User: The target is a general stress protein from Sphingomonadales.

Target sequence: MFMTDTEALKHKFWKALDDSPFVFLQQDSEPGTAVPMTAQLDKDANHAIWFFGRRSSALARGGAVTATFAGKGHEMFARFSGVLSEEPSRERLDQFWGKPVEAWYPQGKQDPELILLRMDLGQAEIWNSDLGFLDTARMLFGFDMLDEAKQEHTETML

Starting minibinder: MDLRDLMQFLREMLSSMGNPSDSHQDLRRQLQNLMDNGGTEEDLEEFLDAFDKWKDSIFAAHH

Structure prediction before any mutation:
């Protein structure tokens, strides 16, 4: 195989998420409040996921978050953690801005409720069933989560 | 990992949502019954199909 097993599984995760970019996102400080969010992805950035949101929402305050994902056809499920913050780059906002997003912001890019949020990724657990039974793997995304992750999962996926 | 860990994942996902609808609560009961009493592969497929329909309805109103 030209890719490592960990990198092949990461590729499958990103592809599954790209095919069906719908997650439930929870602020870890407020359990029981997960909301449906649509992920914005950049194929060249495997350490982060972006979300358009509303400044009035609790998510806009940022902080530790957990996302859960159930992919198409019951082929992949995942739970992954990260830190949510406002994305400062106007270029990132322009990159992801388009017709699906425009429907939710009638004032366009000038809508005072518009915020682009970045989730810097930490650990993930995934369940991959495309091998004829469920296969579970743990991943570590991003280096900034090392202090919080305790390093227990890095070699299973990375 | 085994199927029990997947069912626990799905239970935690469903529990994380606020403001449950009747269909959301029916899903949670269906899953809990499978976890408590077992079932066939057909029973699991039926649950997963209902889960997909519920998920699609949630994201039809997504931002």

Reply: All structures and binding outcomes here are computed predictions, not measurements.

User: The binder's Leu48 rests against the target's His74. Suppose Leu48Arg were present. Would the binder be predicted to bind more poorly?

Reply: No, about as well as before. Arg48 still meets His74, perhaps because its long carbon stem can stand in for leucine. The starting sequence remains the working design.

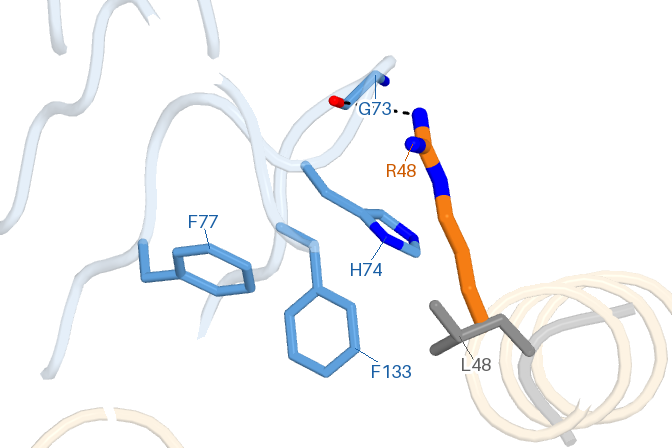
Leu48Arg near target His74 and Phe133, with the old side chain gray, the new one orange and target residues blue. The close-ups each come from a single predicted structure, whose polar contacts are dashed; the description keeps to bonds found in a majority of the models.

User: Binder Leu6 touches target Phe77 and Leu134. Briefly: Leu6Ile and predicted binding?

Reply: Improves it, and Ile6 enters the working design. It keeps Phe77 but loses Leu134, so the contacts don't explain the gain.

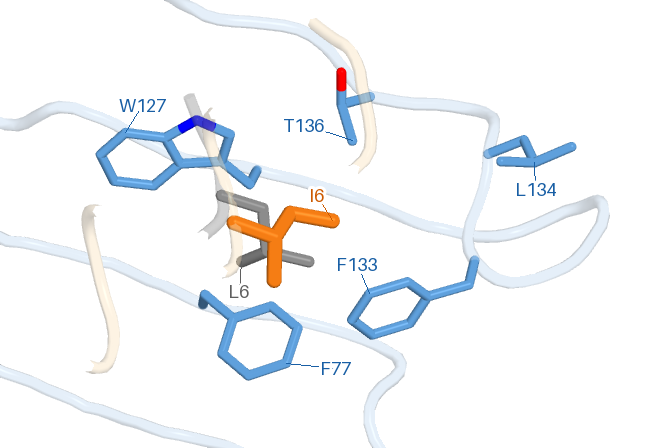
Leu6Ile near target Phe77 and Leu134.

User: Phe9, in the binder's first helix, nestles among target Thr68, Phe69, Phe77, Ala78, Arg79 and Trp127. Does the Phe9Pro variant hold on more tightly in the model?

Reply: Seemingly not; its grip loosens. Pro9 reaches only Trp127, and the binder shifts position. Proline probably both leaves the aromatic ring's space unfilled and disturbs the helix. Phe9 stays.

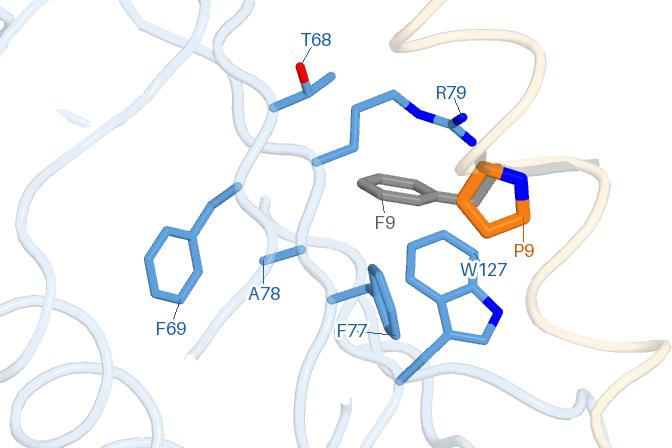
Phe9Pro near target Phe69, Phe77, Arg79 and Trp127.

User: In the working design, Leu48 of the third helix meets target His74 and Phe133. Does Leu48Asn help or hurt predicted binding?

Reply: It hurts, so Leu48 stays. Asn48 keeps both neighbours, but a short polar side chain may cover their rings poorly. Elsewhere, binder Glu41 gains a salt bridge to target Arg138 and binder His62 a hydrogen bond to target Pro36's backbone, while binder His63 loses its backbone hydrogen bond to target Trp104.

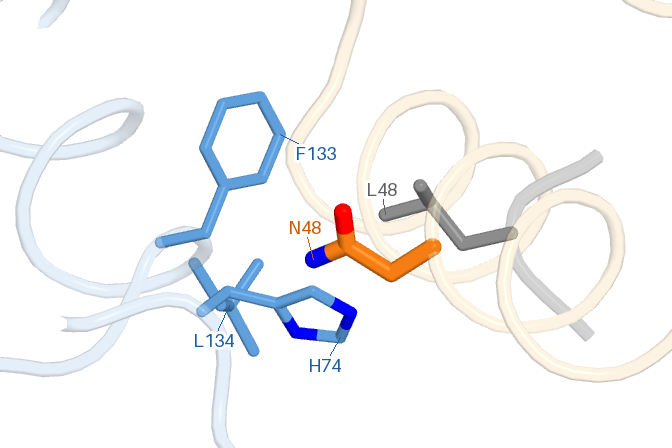
Leu48Asn near target His74 and Phe133.

User: Binder His62 touches target Pro36 and makes a backbone hydrogen bond to target Trp104. Is predicted binding lower or higher after His62Arg?

Reply: Neither; essentially the same, so it isn't kept. Arg62 only grazes Trp104, suggesting that the histidine's contacts are dispensable.

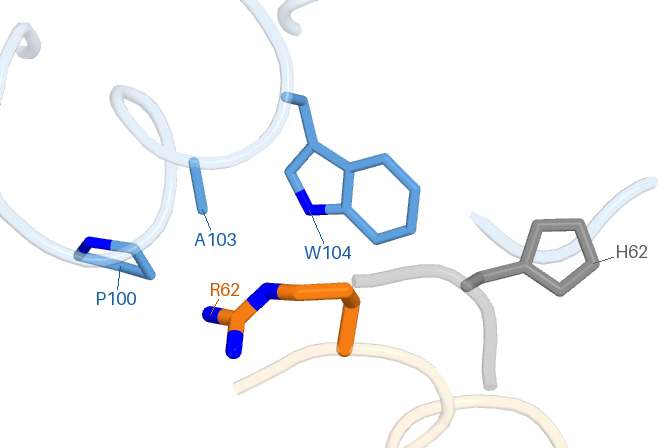
His62Arg near target Trp104, with the old binder superposed on the new pose.

User: Binder Glu12 forms a salt bridge with target Arg79. With Glu12Lys, would the modelled binding be poorer?

Reply: Yes, poorer. Lys12 puts a positive charge beside Arg79, probably turning attraction into repulsion. Binder His63 also loses its hydrogen bond to target Trp104. Glu12 stays.

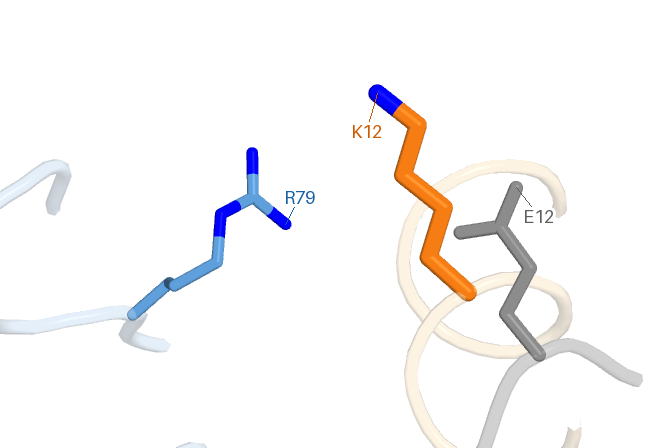
Glu12Lys beside target Arg79.

User: Binder Phe9 fills its site by target Phe77, Ser16 pairs backbones with target Thr33 and Ala34, Leu44 touches target Phe133, and His62 meets target Pro36 and Trp104. Briefly: Phe9Tyr, Ser16Gln, Leu44Pro and His62Leu together, and predicted binding?

Reply: They impair it severely and are dropped. The model cannot place this binder reliably, so there are no new contacts to interpret. A proline in the third helix or an added hydroxyl at position 9 could be responsible, but neither is isolated.

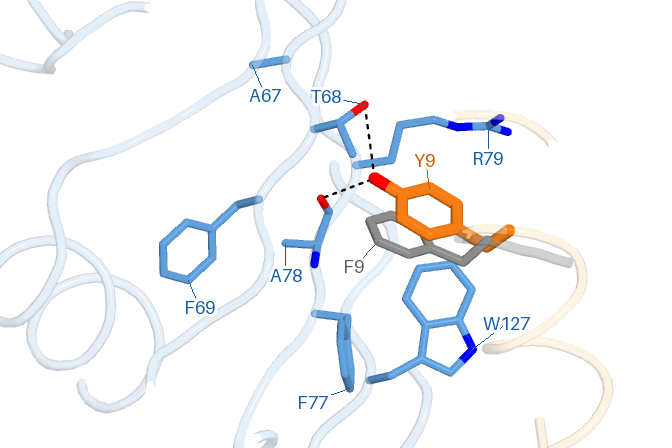
Phe9Tyr near target Phe69, Phe77, Arg79 and Trp127.

User: Binder Ile6 and Phe9 share target Phe77, Phe51 touches target Ala70, and His62 meets target Pro36. Does a variant with Ile6Arg, Phe9His, Phe51Ile and His62Thr hold on more tightly?

Reply: Seemingly not; its predicted grip loosens greatly, and it is discarded. Its placement is again uncertain. Putting polar side chains against a hydrophobic patch is a plausible cause, though the other mutations may contribute.

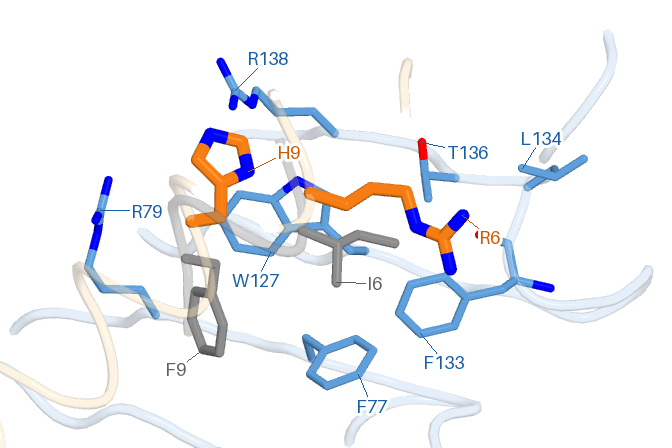
Phe9His and Ile6Arg near target Phe77 and Trp127, with the variant superposed on the earlier design's pose.

User: Binder Ile6 touches target Phe77, Ser16 bonds to the backbone of target Thr33 and Ala34, and His63 meets target Trp104. Do Ile6Trp, Ser16Trp and His63Val together help or hurt?

Reply: They hurt predicted binding badly and are dropped. Trp6 spreads onto target Glu75, Ser129, Phe133 and Gln151, while Trp16 adds target Gln26 and Thr66. Val63 moves its backbone hydrogen bond to target Thr38, and binder Met13 loses target Phe69. The bulky rings may disturb the first helix's seating despite touching more surface.

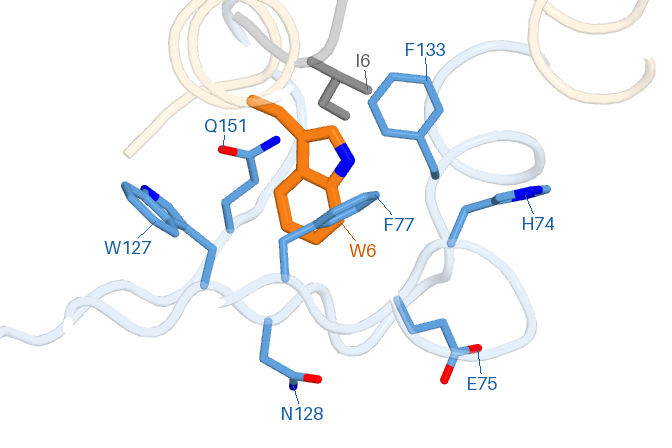
Ile6Trp near target Glu75, Phe77, Phe133 and Gln151.

User: Binder Ser15 grazes target Gly32, Ser16 pairs with target Thr33 and Ala34, and Leu48 meets target His74 and Phe133. Is modelled binding lower or higher after Ser15Ala, Ser16Phe and Leu48Lys?

Reply: Much lower, so none is kept. Ala15 still grazes Gly32, and Lys48 loses Phe133. Phe16 keeps the backbone bonds and presses against target Gln26, Thr66 and Thr68. Every variant enlarging Ser16 has fared badly, suggesting limited room, although each carries other mutations.

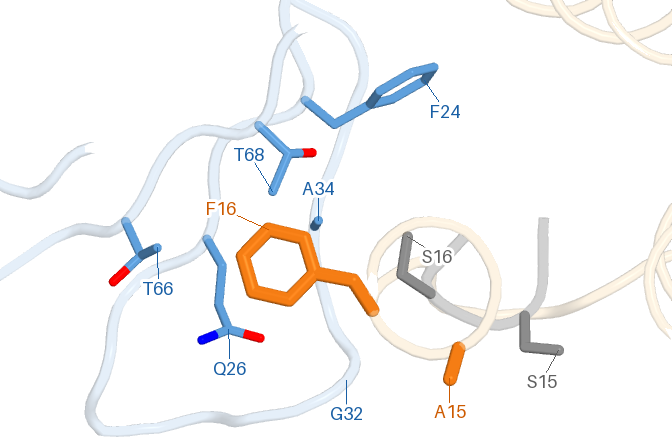
Ser16Phe and Ser15Ala near target Gln26, Gly32, Thr66 and Thr68.

User: Binder Ile6 touches target Phe77, Leu48 meets target His74 and Phe133, and Ala61 brushes target Trp104. Suppose Ile6Tyr, Leu48His and Ala61Val were present. Would predicted binding be poorer?

Reply: Yes, poorer, and the working design stands. Tyr6 keeps Phe77 and Val61 still brushes Trp104, but His48 loses Phe133 and binder Phe9 loses target Thr68. Tyrosine might nudge Phe9 aside, but the cause isn't isolated.

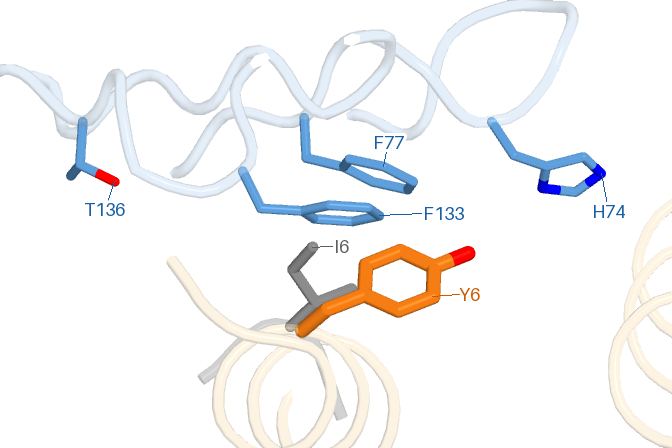
Ile6Tyr near target Phe77 and Phe133.

User: Binder Met13 lies against target Phe24, Thr68 and Phe69, and Gly18 pairs backbones with target Gly32. Binder Arg28 and Asp43 have no lasting target contact. Briefly: Met13Leu, Gly18Asn, Arg28Leu and Asp43Glu, and predicted binding?

Reply: No real effect, so they aren't adopted. Leu13 keeps Phe24 and Thr68 but loses Phe69, Asn18 merely grazes Gly32, and the other two stay clear. Binder Leu3 gains target Ala137 and binder Glu41 pairs with target Arg138, possibly offsetting the losses.

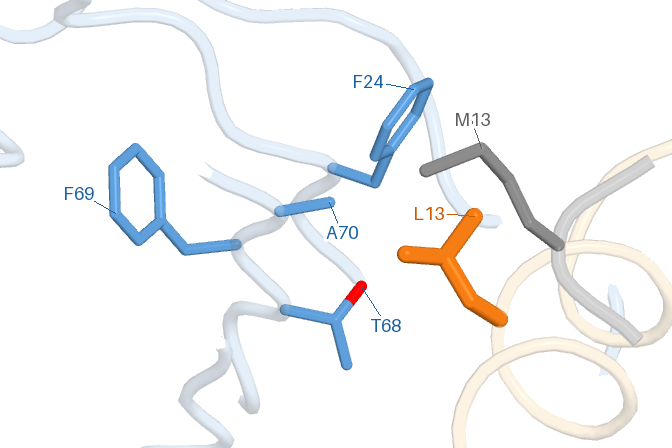
Met13Leu near target Phe24, Thr68 and Phe69.

User: Binder Asp5 brushes target Trp127, Ile6 touches target Phe77, Gly18 bonds to target Gly32, and Leu48 meets target His74 and Phe133. Does a variant with Asp5Gln, Ile6Gly, Gly18Gln and Leu48Tyr hold on more tightly?

Reply: Seemingly not; its predicted grip stays similar, and it isn't kept. Gln5 loses contact, Gly6 hardly reaches Phe77, and Tyr48 keeps only His74. Gln18 retains the backbone bond and adds target Thr33. Either position 6 needs little bulk or the other changes compensate.

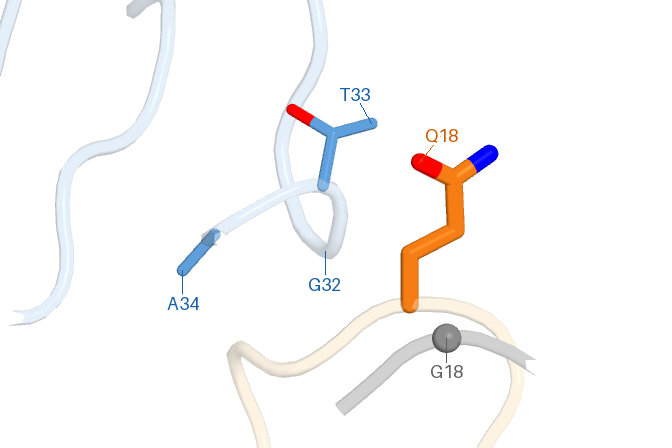
Gly18Gln near target Gly32, Thr33 and Ala34.

User: Binder Met1 touches target Trp127, Ser23 in the second helix makes no regular contact, and His63 rests on target Trp104 with a backbone hydrogen bond. Do Met1Ser, Ser23Glu and His63Gln help or hurt?

Reply: They help predicted binding, and all three join the working design. Ser1 and Glu23 make no lasting target contact, while Gln63 stays against Trp104 without the hydrogen bond. These contacts don't account for the gain, and no single mutation can be credited.

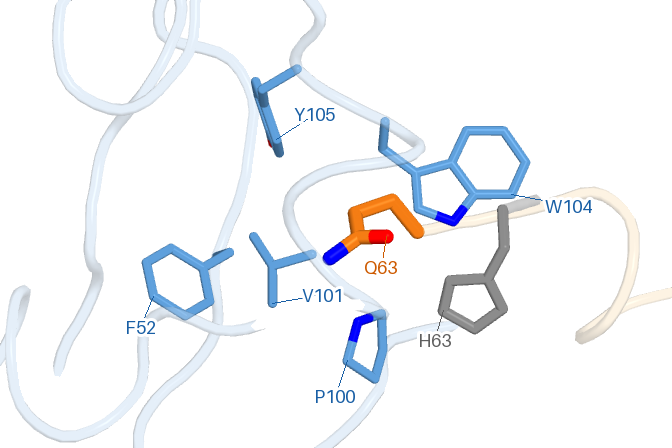
His63Gln near target Trp104, with the old binder superposed on the new pose.

User: Binder Ala61 only brushes target Trp104. Is predicted binding lower or higher after Ala61Lys?

Reply: Neither; essentially the same. Lys61 also just brushes Trp104, so this position probably contributes little. Ala61 stays.

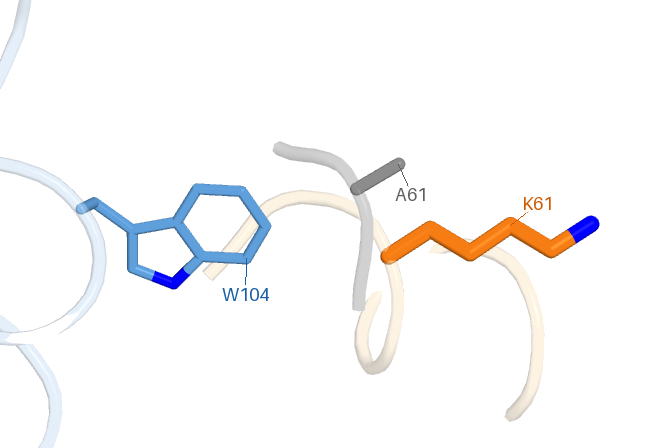
Ala61Lys near target Trp104.

User: Binder Asp2 touches target Leu134, Asp5 grazes target Trp127 and Leu134, Met17 meets target Phe24 and Ala34, and Ile58 touches target Pro36. With Asp2Lys, Asp5Glu, Met17Gln and Ile58Val, would modelled binding be poorer?

Reply: No, better, and all four enter the working design. Lys2 leaves the interface, Glu5 hydrogen-bonds to Trp127, Gln17 keeps methionine's partners, and Val58 adds Phe24. Binder Phe9 regains target Phe69. Glutamate's longer reach and a snugger valine may help, but their effects aren't separated.

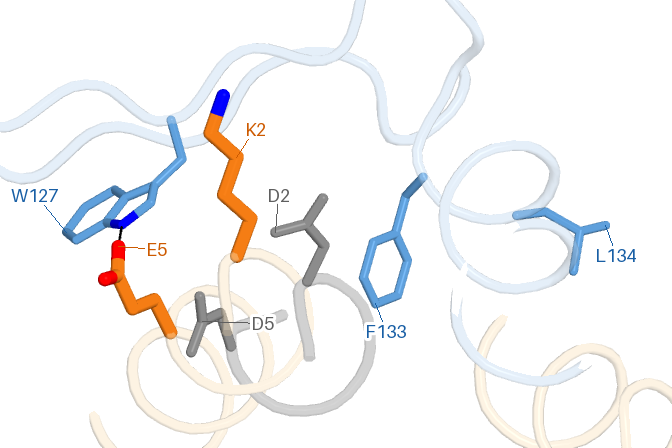
Asp2Lys and Asp5Glu near target Trp127, Phe133 and Leu134.

User: Binder Gln25, Arg28 and Ala61 currently make no lasting target contact. Briefly: Gln25Arg, Arg28Gln and Ala61Lys, and predicted binding?

Reply: Essentially no effect, so the working design is unchanged. Arg25 and Gln28 remain off the interface and Lys61 just skims target Trp104, which probably leaves them little influence.

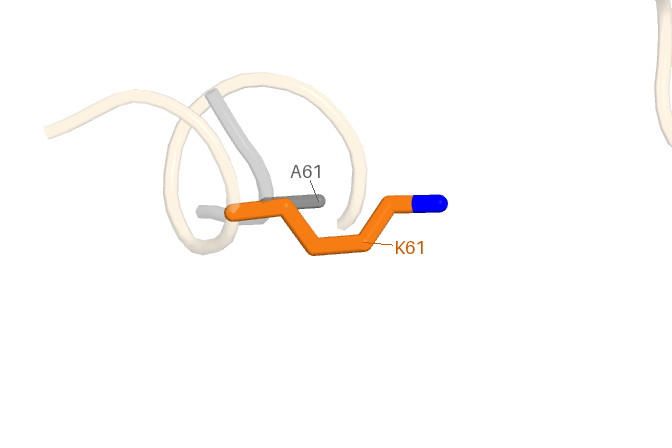
Ala61Lys, with no target residue close enough to be drawn.

User: Phe59, in the binder's third helix, lies against target Phe22, Val23, Phe24 and Pro36. Does the Phe59Leu variant hold on more tightly?

Reply: Seemingly not; its predicted grip loosens. Leu59 loses Val23 and Phe24, probably because it cannot span this patch as the ring does. Binder Phe9 also loses target Phe69, and binder Gln17 loses target Ala34. Phe59 stays.

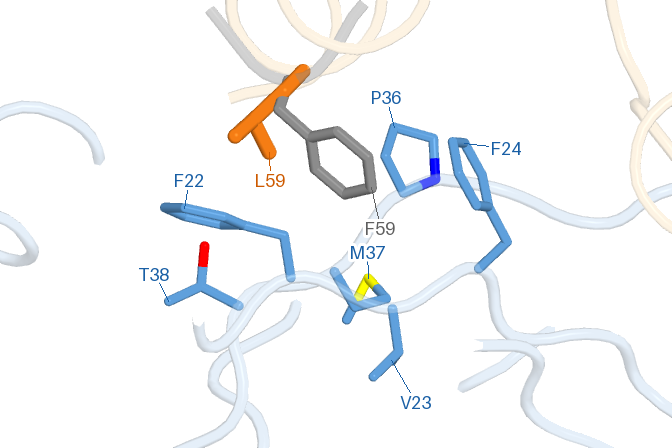
Phe59Leu near target Phe22, Val23, Phe24 and Pro36.

User: Which design comes out best?

Reply: The working design, carrying Met1Ser, Asp2Lys, Asp5Glu, Leu6Ile, Met17Gln, Ser23Glu, Ile58Val and His63Gln. It is predicted to bind far better than the start, with a confidently modelled interface.

Its sequence: SKLREIMQFLREMLSSQGNPSDEHQDLRRQLQNLMDNGGTEEDLEEFLDAFDKWKDSVFAAHQ

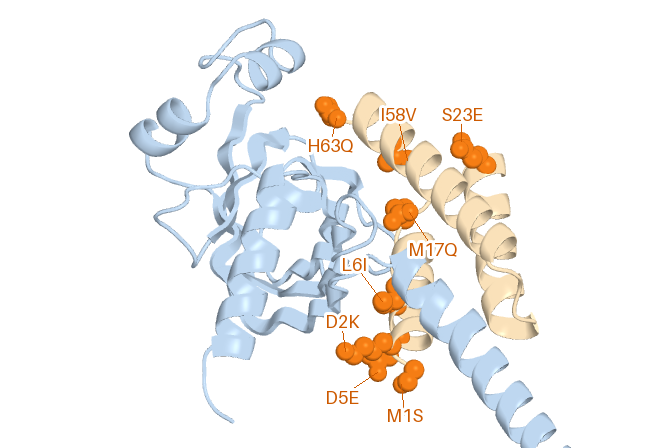
The whole final complex, with the target pale blue, the binder pale orange and side chains that differ from the start as orange spheres.

User: What does this target want from a binder?

Reply: The predictions favor hydrophobic side chains on the first and third helices, laid across the target's strands. Single mutations support binder Phe9 by target Phe77 and Trp127, binder Phe59 by target Phe22 and Phe24, and an acidic Glu12 facing target Arg79.

At binder position 6, isoleucine beats leucine, while tryptophan, tyrosine and arginine appear only in variants predicted to bind worse. Position 48, by target His74, accepts leucine or arginine but disfavors asparagine. Less certainly, the predictions favor a small Ser16 where the backbones pair, and Glu5 reaching target Trp127. Binder Met13, Phe51 and Trp54 add packing around target Phe24 and Ala70, though none is tested alone. Positions 25, 28, 61 and 62 look tolerant.

The predictions argue against proline in the contacting helices, a positive charge facing Arg79, shrinking Phe9 or Phe59, and adding bulk merely to touch more of the target.